# Fitting a helical minibinder to a β-sheet face of ketohydroxyglutarate aldolase

An exposed β-sheet poses a mixed chemical problem. Its nonpolar side chains offer surface to bury, but nearby charges and backbone groups need new partners if a binder displaces their water. On this target, ketohydroxyglutarate aldolase from Cystobacterineae, strands bearing leucine and valine lie beside acidic loops.

The target sequence, possibly a single domain of the protein: MPGKTPVSVLIDAAPPDRFEDVIARLQAAGLEIEQVLEESGVVLGSAEPDRLPSLSAVRGATVEAQRSVRLSPPDSDIQ

The starting 68-residue minibinder: VRKKMESLRHSALSRFEDDEIRNKIYSISNLLFNRLEQRGAGNPEAEEEIVAAFAKALAELERVYARQ

Predicted complex (target, then binder):
């Protein structure tokens, strides 16, 4: 996805709010959903970096911008 | 609970070689650690719920990407 960074979201929808209500707010804030892990309440997707503050402001959601594992490669991968 | 979460993460990382999937595993781990700290890290019930939620998320992730 061009210009987007991968993000993970943990949804904490308080009853009677629906899981999908929080998802709709995330999508309106710029989240593009790739996968929904309903049992754990995790949503995997991507968003433009300048949308990350808006995503983090969504009540009922905790947002984490994905860290690249390649920034600190294990020693076993180096000659 | 931290050691359990790290063990689950390590096991999942050994099963996935794709960097994109590995990054998702790290992100999910961080989300659940942050939630645990907000809910009270000394609460055994909350700790068990977070570990269970992580195991569920990893199982769902494996099902999604194992088809590839």
């Amino acid at each position: 996805m061009p210009g987007k960074t991968p993000v993970s979201v943990l949804i904490d929808a308080a009853p009677p709010d629906r899981f999908e209500d929080v998802i709709a707010r995330l999508q309106a804030a710029g989240l593009e959903i790739e996968q929904v892990l309903e049992e754990s309440g995790v949503v995997l997707g991507s968003a433009e970096p300048d949308r990350l503050p808006s995503l983090s402001a969504v009540r009922g959601a905790t947002v984490e911008a994905q860290r690249s594992v390649r920034l600190s490669p294990p020693d076993s991968d180096i000659q | 609970v931290r050691k359990k979460m790290e063990s689950l993460r390590h096991s999942a990382l050994s099963r996935f070689e794709d960097d994109e999937i590995r990054n998702k595993i790290y992100s999910i781990s961080n989300l659940l650690f942050n939630r645990l700290e907000q809910r009270g890290a000394g609460n055994p019930e909350a700790e068990e719920e977070i570990v269970a939620a992580f195991a569920k998320a990893l199982a769902e992730l494996e099902r999604v990407y194992a088809r590839q």

All structures and binding effects here are computed estimates that experiments would have to confirm.

In the starting model, the binder's second helix lays Ile28, Leu31 and Leu32 across the sheet, and its Arg35 pairs with target Asp12. The third helix brings Glu60 to the target's Glu38–Ser40 loop. Each candidate is made from, and compared with, the parent sequence, meaning the best design so far. Mutations are always in the binder, and target residues are identified as such.

## Ile28→Tyr/Leu31→Met

The predicted affinity of Ile28→Tyr/Leu31→Met comes out behind that of the parent sequence. In the parent, Ile28 rests on target Val42 and Leu44, while Leu31 spans two target strands, Ser8–Leu10 and Thr62–Glu64. The candidate cannot be placed reliably, so its contacts are unknown. A bulky tyrosine or a longer, more flexible methionine may fit this patch poorly, and neither is kept.

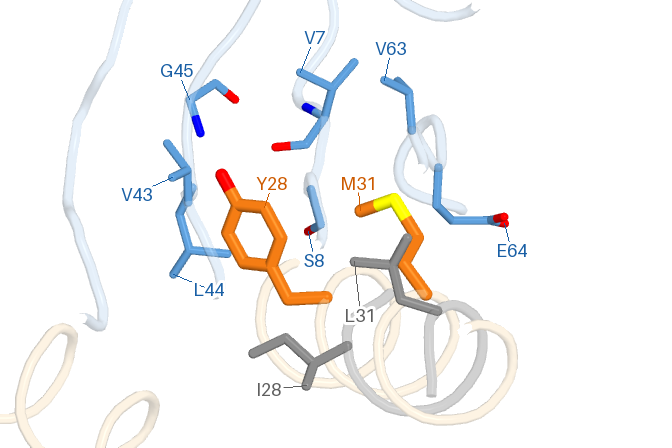
Ile28→Tyr/Leu31→Met laid onto the parent's pose, with old side chains in gray, new ones in orange and target residues, including Ser8, Leu44 and Glu64, in blue. The close-ups each come from a single predicted structure, whose polar contacts are dashed; some don't hold up in repeat predictions, and the text doesn't count them.

## Asn23→Leu/Glu60→Trp

Modelling places Asn23→Leu/Glu60→Trp below the parent sequence. On helix 2, Asn23 touches target Gln66 and Ser68 and hydrogen-bonds to the backbone of target Val69, whereas leucine only leans on that valine. Trp60 lies against target Gln35 and Leu37 but gives up glutamate's hydrogen bonds to the loop. Nonpolar contact apparently fails to repay the lost bonds.

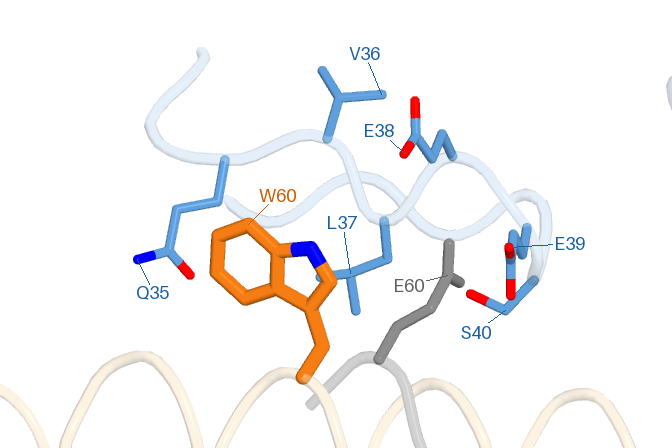
Glu60→Trp beside target residues Gln35 through Ser40.

## Ile28→Phe/Arg35→Leu

With Ile28→Phe/Arg35→Leu, predicted binding is weaker than for the parent sequence. No dependable bound arrangement emerges. Leucine cannot reproduce the salt bridge from Arg35 to target Asp12, and a ring at position 28 may again crowd the sheet, so either mutation could be responsible.

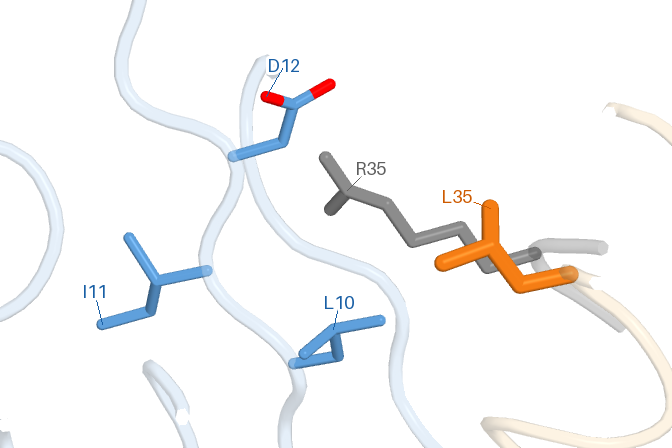
Arg35→Leu superimposed on the parent's pose, near target Leu10, Ile11 and Asp12.

## Ala53→Arg/Leu61→Met

The modelled interface for Ala53→Arg/Leu61→Met is better than that of the parent sequence, and both helix 3 mutations are carried forward. Ala53 only grazes target Ser40. Arginine reaches much farther, lying against target Leu10, hydrogen-bonding to the backbone of target Ile11 and Ser40, and forming a salt bridge with target Asp12. Its hydrocarbon stem and charged tip suit this border between sheet and acidic loop.

Met61 makes only marginal contact, so arginine is the likelier contributor, though it is not tested alone. Elsewhere, binder Lys24 gains contacts with target Gln66, and binder Tyr65 with target Leu44.

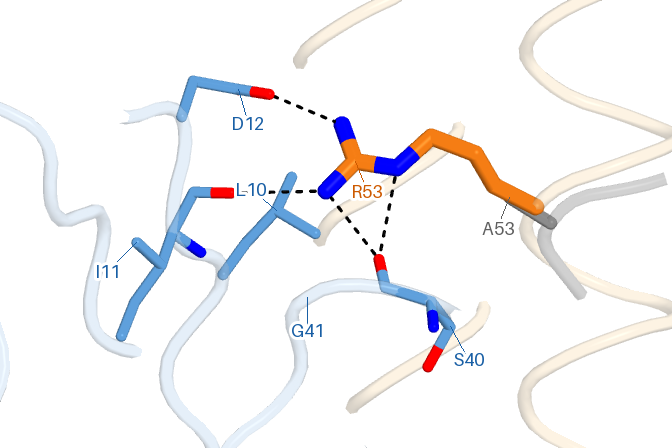
Ala53→Arg with target Leu10, Ile11, Asp12, Ser40 and Gly41.

## Lys4→Arg/Tyr26→Arg/Asn34→Arg

The computed affinity of Lys4→Arg/Tyr26→Arg/Asn34→Arg comes out ahead, making this candidate the parent sequence. Position 4 on helix 1 and position 26 on helix 2 have no lasting target contact in either model. Asn34 on helix 2 has none either, but Arg34 forms a salt bridge with target Glu64 and a hydrogen bond to the backbone of target Val63. That added reach plausibly helps, as may binder Met61 settling onto target Leu37.

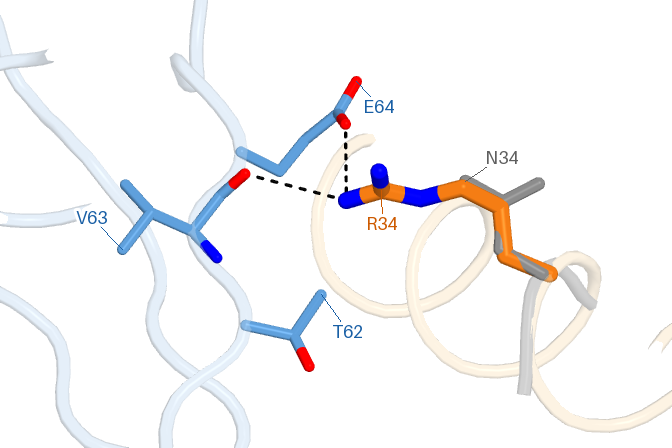
Asn34→Arg alongside target Thr62, Val63 and Glu64.

## Leu31→Pro/Glu60→Pro

The calculation puts Leu31→Pro/Glu60→Pro far below the parent sequence. It finds no convincing placement on the target. Proline lacks the backbone NH that a helix needs, so these mutations probably distort both contacting helices, besides removing Leu31's packing and Glu60's hydrogen bonds.

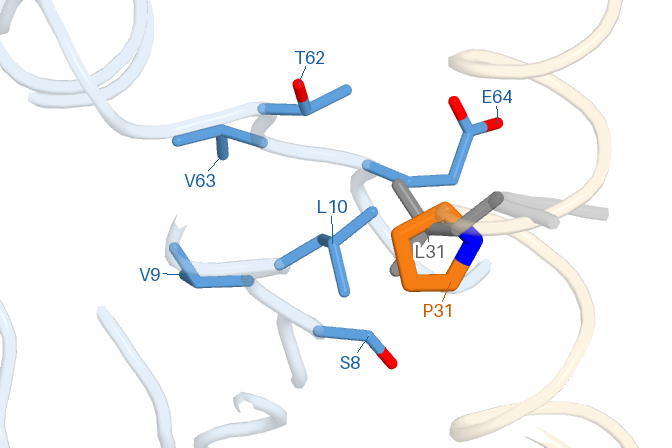
Leu31→Pro with target Ser8–Leu10 and Thr62–Glu64.

## Asn23→Leu/Leu31→Val/Val64→Ile

With Asn23→Leu/Leu31→Val/Val64→Ile, binding is expected to be weaker than for the parent sequence. Position 23 loses target Gln66, and Val31 keeps most of leucine's neighbours but misses target Val63. On helix 3, Ile64 meets target Gln35 as valine does. The shorter reach and lower helix propensity of Val31 may contribute, along with hydrogen bonds lost by binder Lys24 and Asn30.

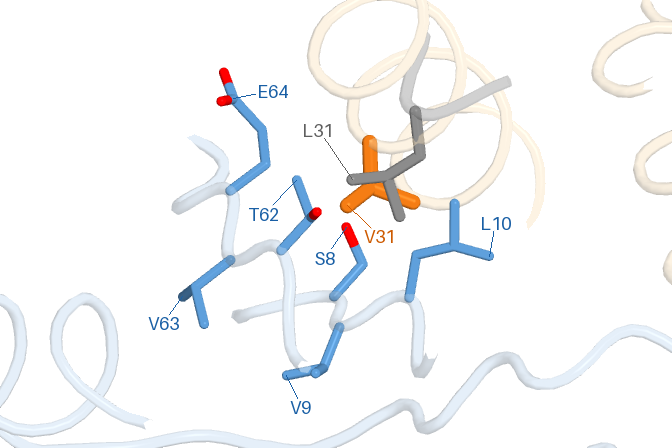
Leu31→Val and the target strands carrying Leu10 and Val63.

## Arg39→Glu/Ala41→Pro/Lys56→Thr

The predicted interface for Arg39→Glu/Ala41→Pro/Lys56→Thr is about as good as that of the parent sequence, which is retained. Position 39 on helix 2 and position 41 in a loop stay clear of lasting target contact, which may explain why a charge reversal and a proline are tolerated. On helix 3, Thr56 preserves lysine's packing against target Glu39 and Ser40.

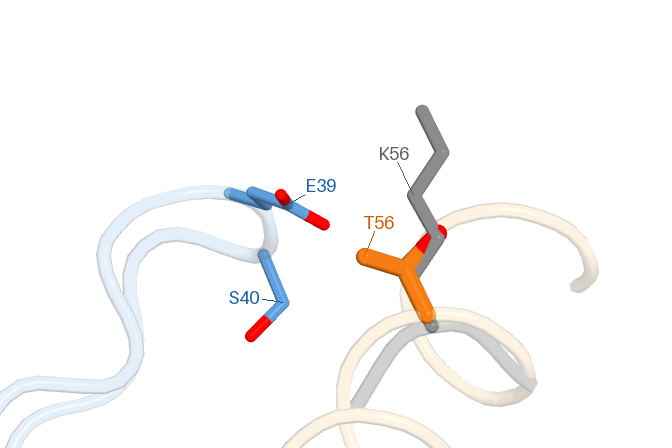
Lys56→Thr next to target Glu39 and Ser40.

## Leu31→Phe/Arg35→Glu/Met61→Arg

The predicted affinity of Leu31→Phe/Arg35→Glu/Met61→Arg falls far behind that of the parent sequence. Without a trustworthy model of the complex, only the old contacts offer clues. Glu35 would face a like charge at target Asp12, Phe31 would add bulk against the sheet, and Arg61 would bring a charge to nonpolar target Leu37.

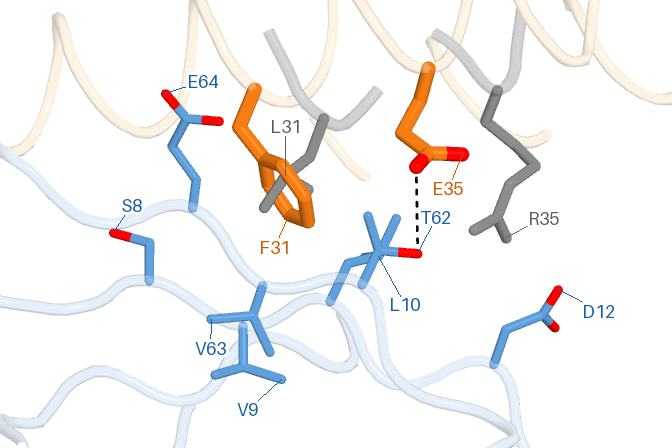
Leu31→Phe/Arg35→Glu with target Ser8–Leu10, Asp12 and Thr62–Glu64.

## Leu31→Ser/Lys56→Leu

Modelling ranks Leu31→Ser/Lys56→Leu below the parent sequence. Small, polar Ser31 retains only target Leu10 from leucine's broad footprint, while Leu56 keeps target Ser40 but loses target Glu39. Hydrogen bonds are both gained and lost elsewhere, leaving poorer coverage of the sheet as a reasonable explanation.

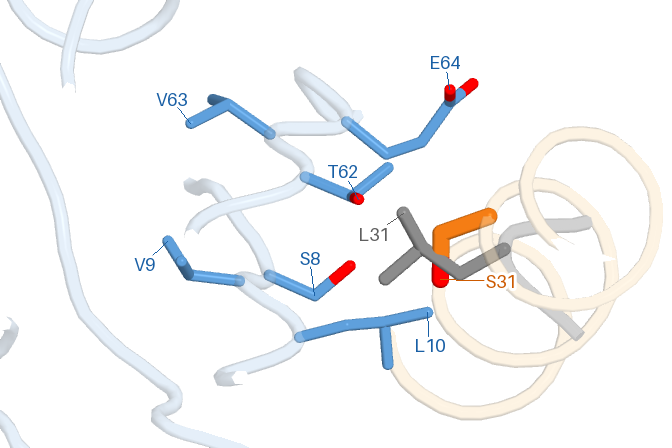
Leu31→Ser facing target Ser8–Leu10 and Thr62–Glu64.

## Ser7→Ala/Val64→Ala

With Ser7→Ala/Val64→Ala, computed binding is weaker than for the parent sequence. Position 7 on helix 1 does not engage the target in either form. Trimming Val64 leaves it only brushing target Gln35, and binder Lys24 loses contacts with target Leu44 and Gln66. This suggests that modest packing at the edge of the interface matters.

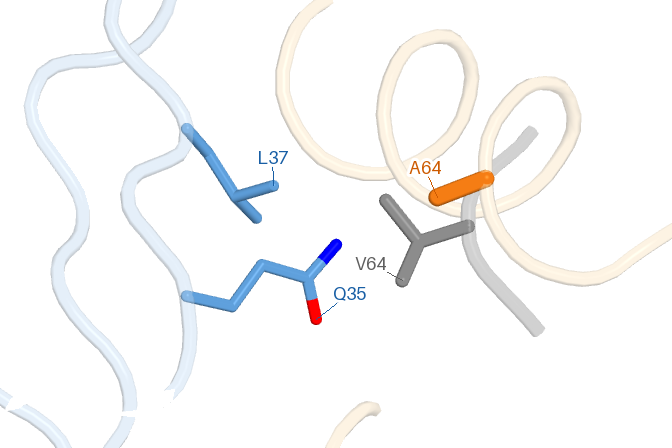
Val64→Ala near target Gln35 and Leu37.

## Arg35→Lys/Arg53→Gly/Lys56→Thr

The modelled interface for Arg35→Lys/Arg53→Gly/Lys56→Thr is worse than that of the parent sequence. Lys35 still touches target Leu10 but loses the bonds to target Asp12 and Thr62, despite keeping a positive charge. Gly53 gives up nearly all of arginine's contacts and may loosen its helix. Thr56 keeps its neighbours and appeared earlier in a neutral candidate, so the missing arginines are the likelier cause.

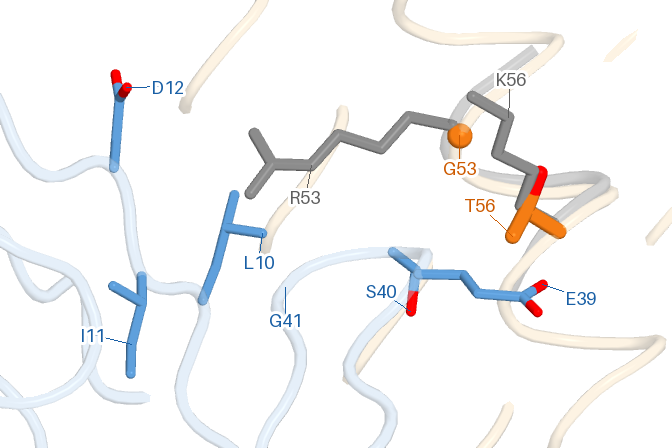
Arg53→Gly/Lys56→Thr with target Leu10–Asp12 and Glu39–Gly41.

## Leu31→Phe/Glu60→Asp/Met61→Val

The computed affinity of Leu31→Phe/Glu60→Asp/Met61→Val comes out far behind that of the parent sequence. Phe31 touches the same target residues as leucine, though that need not mean it fits as well. Asp60 keeps glutamate's charge but is one methylene shorter, and it loses the hydrogen bonds to the target's Glu38–Ser40 loop. Val61 scarcely reaches target Leu37. Lost reach on helix 3 probably contributes, but the three effects cannot be separated.

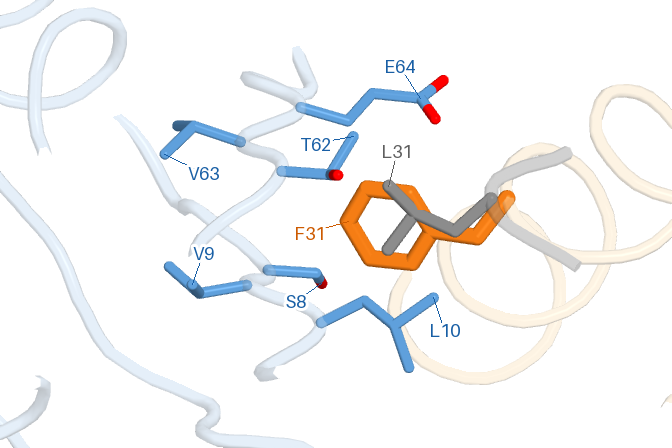
Leu31→Phe against target Ser8–Leu10 and Thr62–Glu64.

## Val1→Ala/Ile21→Thr

Modelling places Val1→Ala/Ile21→Thr above the parent sequence, and both mutations are kept. Neither the N-terminal residue nor position 21 on helix 2 holds a lasting target contact before or after. Binder Lys24 even loses a hydrogen bond to target Gln66, and binder Lys56 its packing against target Glu39. The contacts do not explain this gain.

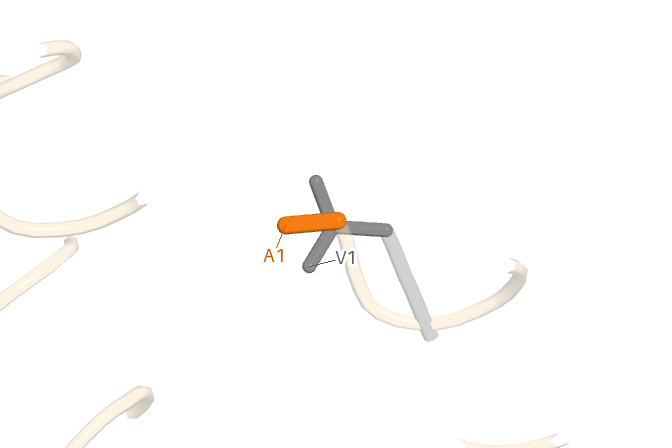
Val1→Ala, with no target residue near enough to draw.

## Arg34→Trp/Met61→Gln

With Arg34→Trp/Met61→Gln, predicted binding is weaker than for the new parent sequence. Tryptophan exchanges the salt bridge to target Glu64 for a glancing contact with target Thr62. Gln61 hydrogen-bonds to target Gln35 but no longer covers target Leu37. The new contacts seem to be worth less than the charge pairing and nonpolar packing they replace.

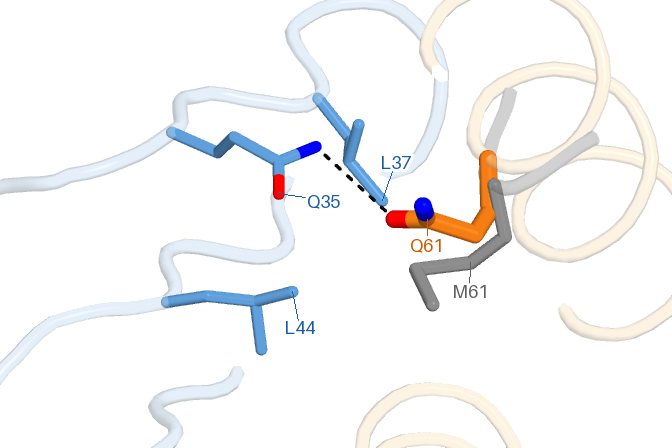
Met61→Gln with target Gln35, Leu37 and Leu44.

## Arg53→Leu/Glu60→Ser

The modelled interface for Arg53→Leu/Glu60→Ser is worse than that of the parent sequence. Leu53 rests on target Ser40 but cannot make arginine's hydrogen bonds or salt bridge. Ser60 touches target Leu37 and falls short of the adjoining loop. Binder Arg39 now pairs with target Asp12, which apparently does not make up for these losses.

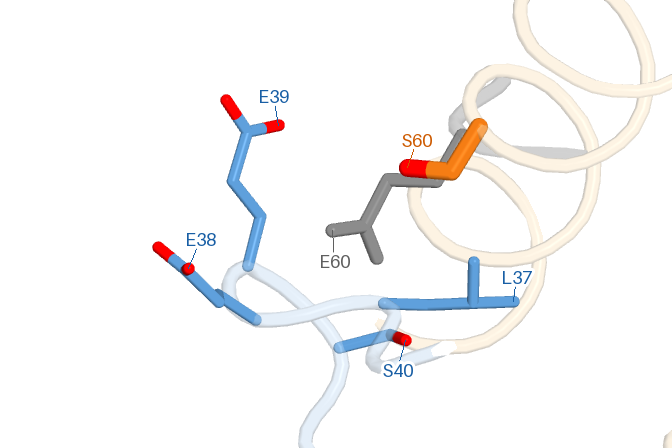
Glu60→Ser beside target Leu37, Glu38, Glu39 and Ser40.

## What this target wants from a binder

The best design carries Val1→Ala/Lys4→Arg/Ile21→Thr/Tyr26→Arg/Asn34→Arg/Ala53→Arg/Leu61→Met. It is predicted to bind far better than the starting minibinder, and its interface is modelled with confidence.

Its sequence: ARKRMESLRHSALSRFEDDETRNKIRSISNLLFRRLEQRGAGNPEAEEEIVARFAKALAEMERVYARQ

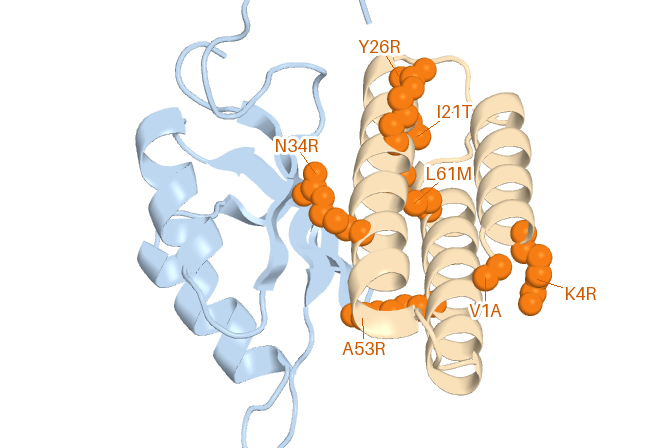
The final complex, with the target in pale blue, the binder in pale orange and the side chains that differ from the start as orange spheres.

The predictions favor medium-sized aliphatic side chains over the sheet, with Ile28 on target Val42 and Leu44, Leu31 spanning two strands, and Leu32 on target Leu10. Every candidate that replaces Leu31 ranks lower, although each carries other mutations too. Met61 and Val64 extend the packing to target Leu37 and Gln35.

Around that center, they favor long polar side chains. Arg35 and Arg53 pair with target Asp12, and Arg34 with target Glu64. Glu60 hydrogen-bonds to the target's Glu38–Ser40 loop despite the like charge nearby, while position 56 appears more forgiving.

The choices to avoid, as far as grouped mutations can show, are aromatic rings at positions 28 and 31, proline within the contacting helices, an acid facing target Asp12, and shorter or nonpolar replacements for the interface arginines and Glu60.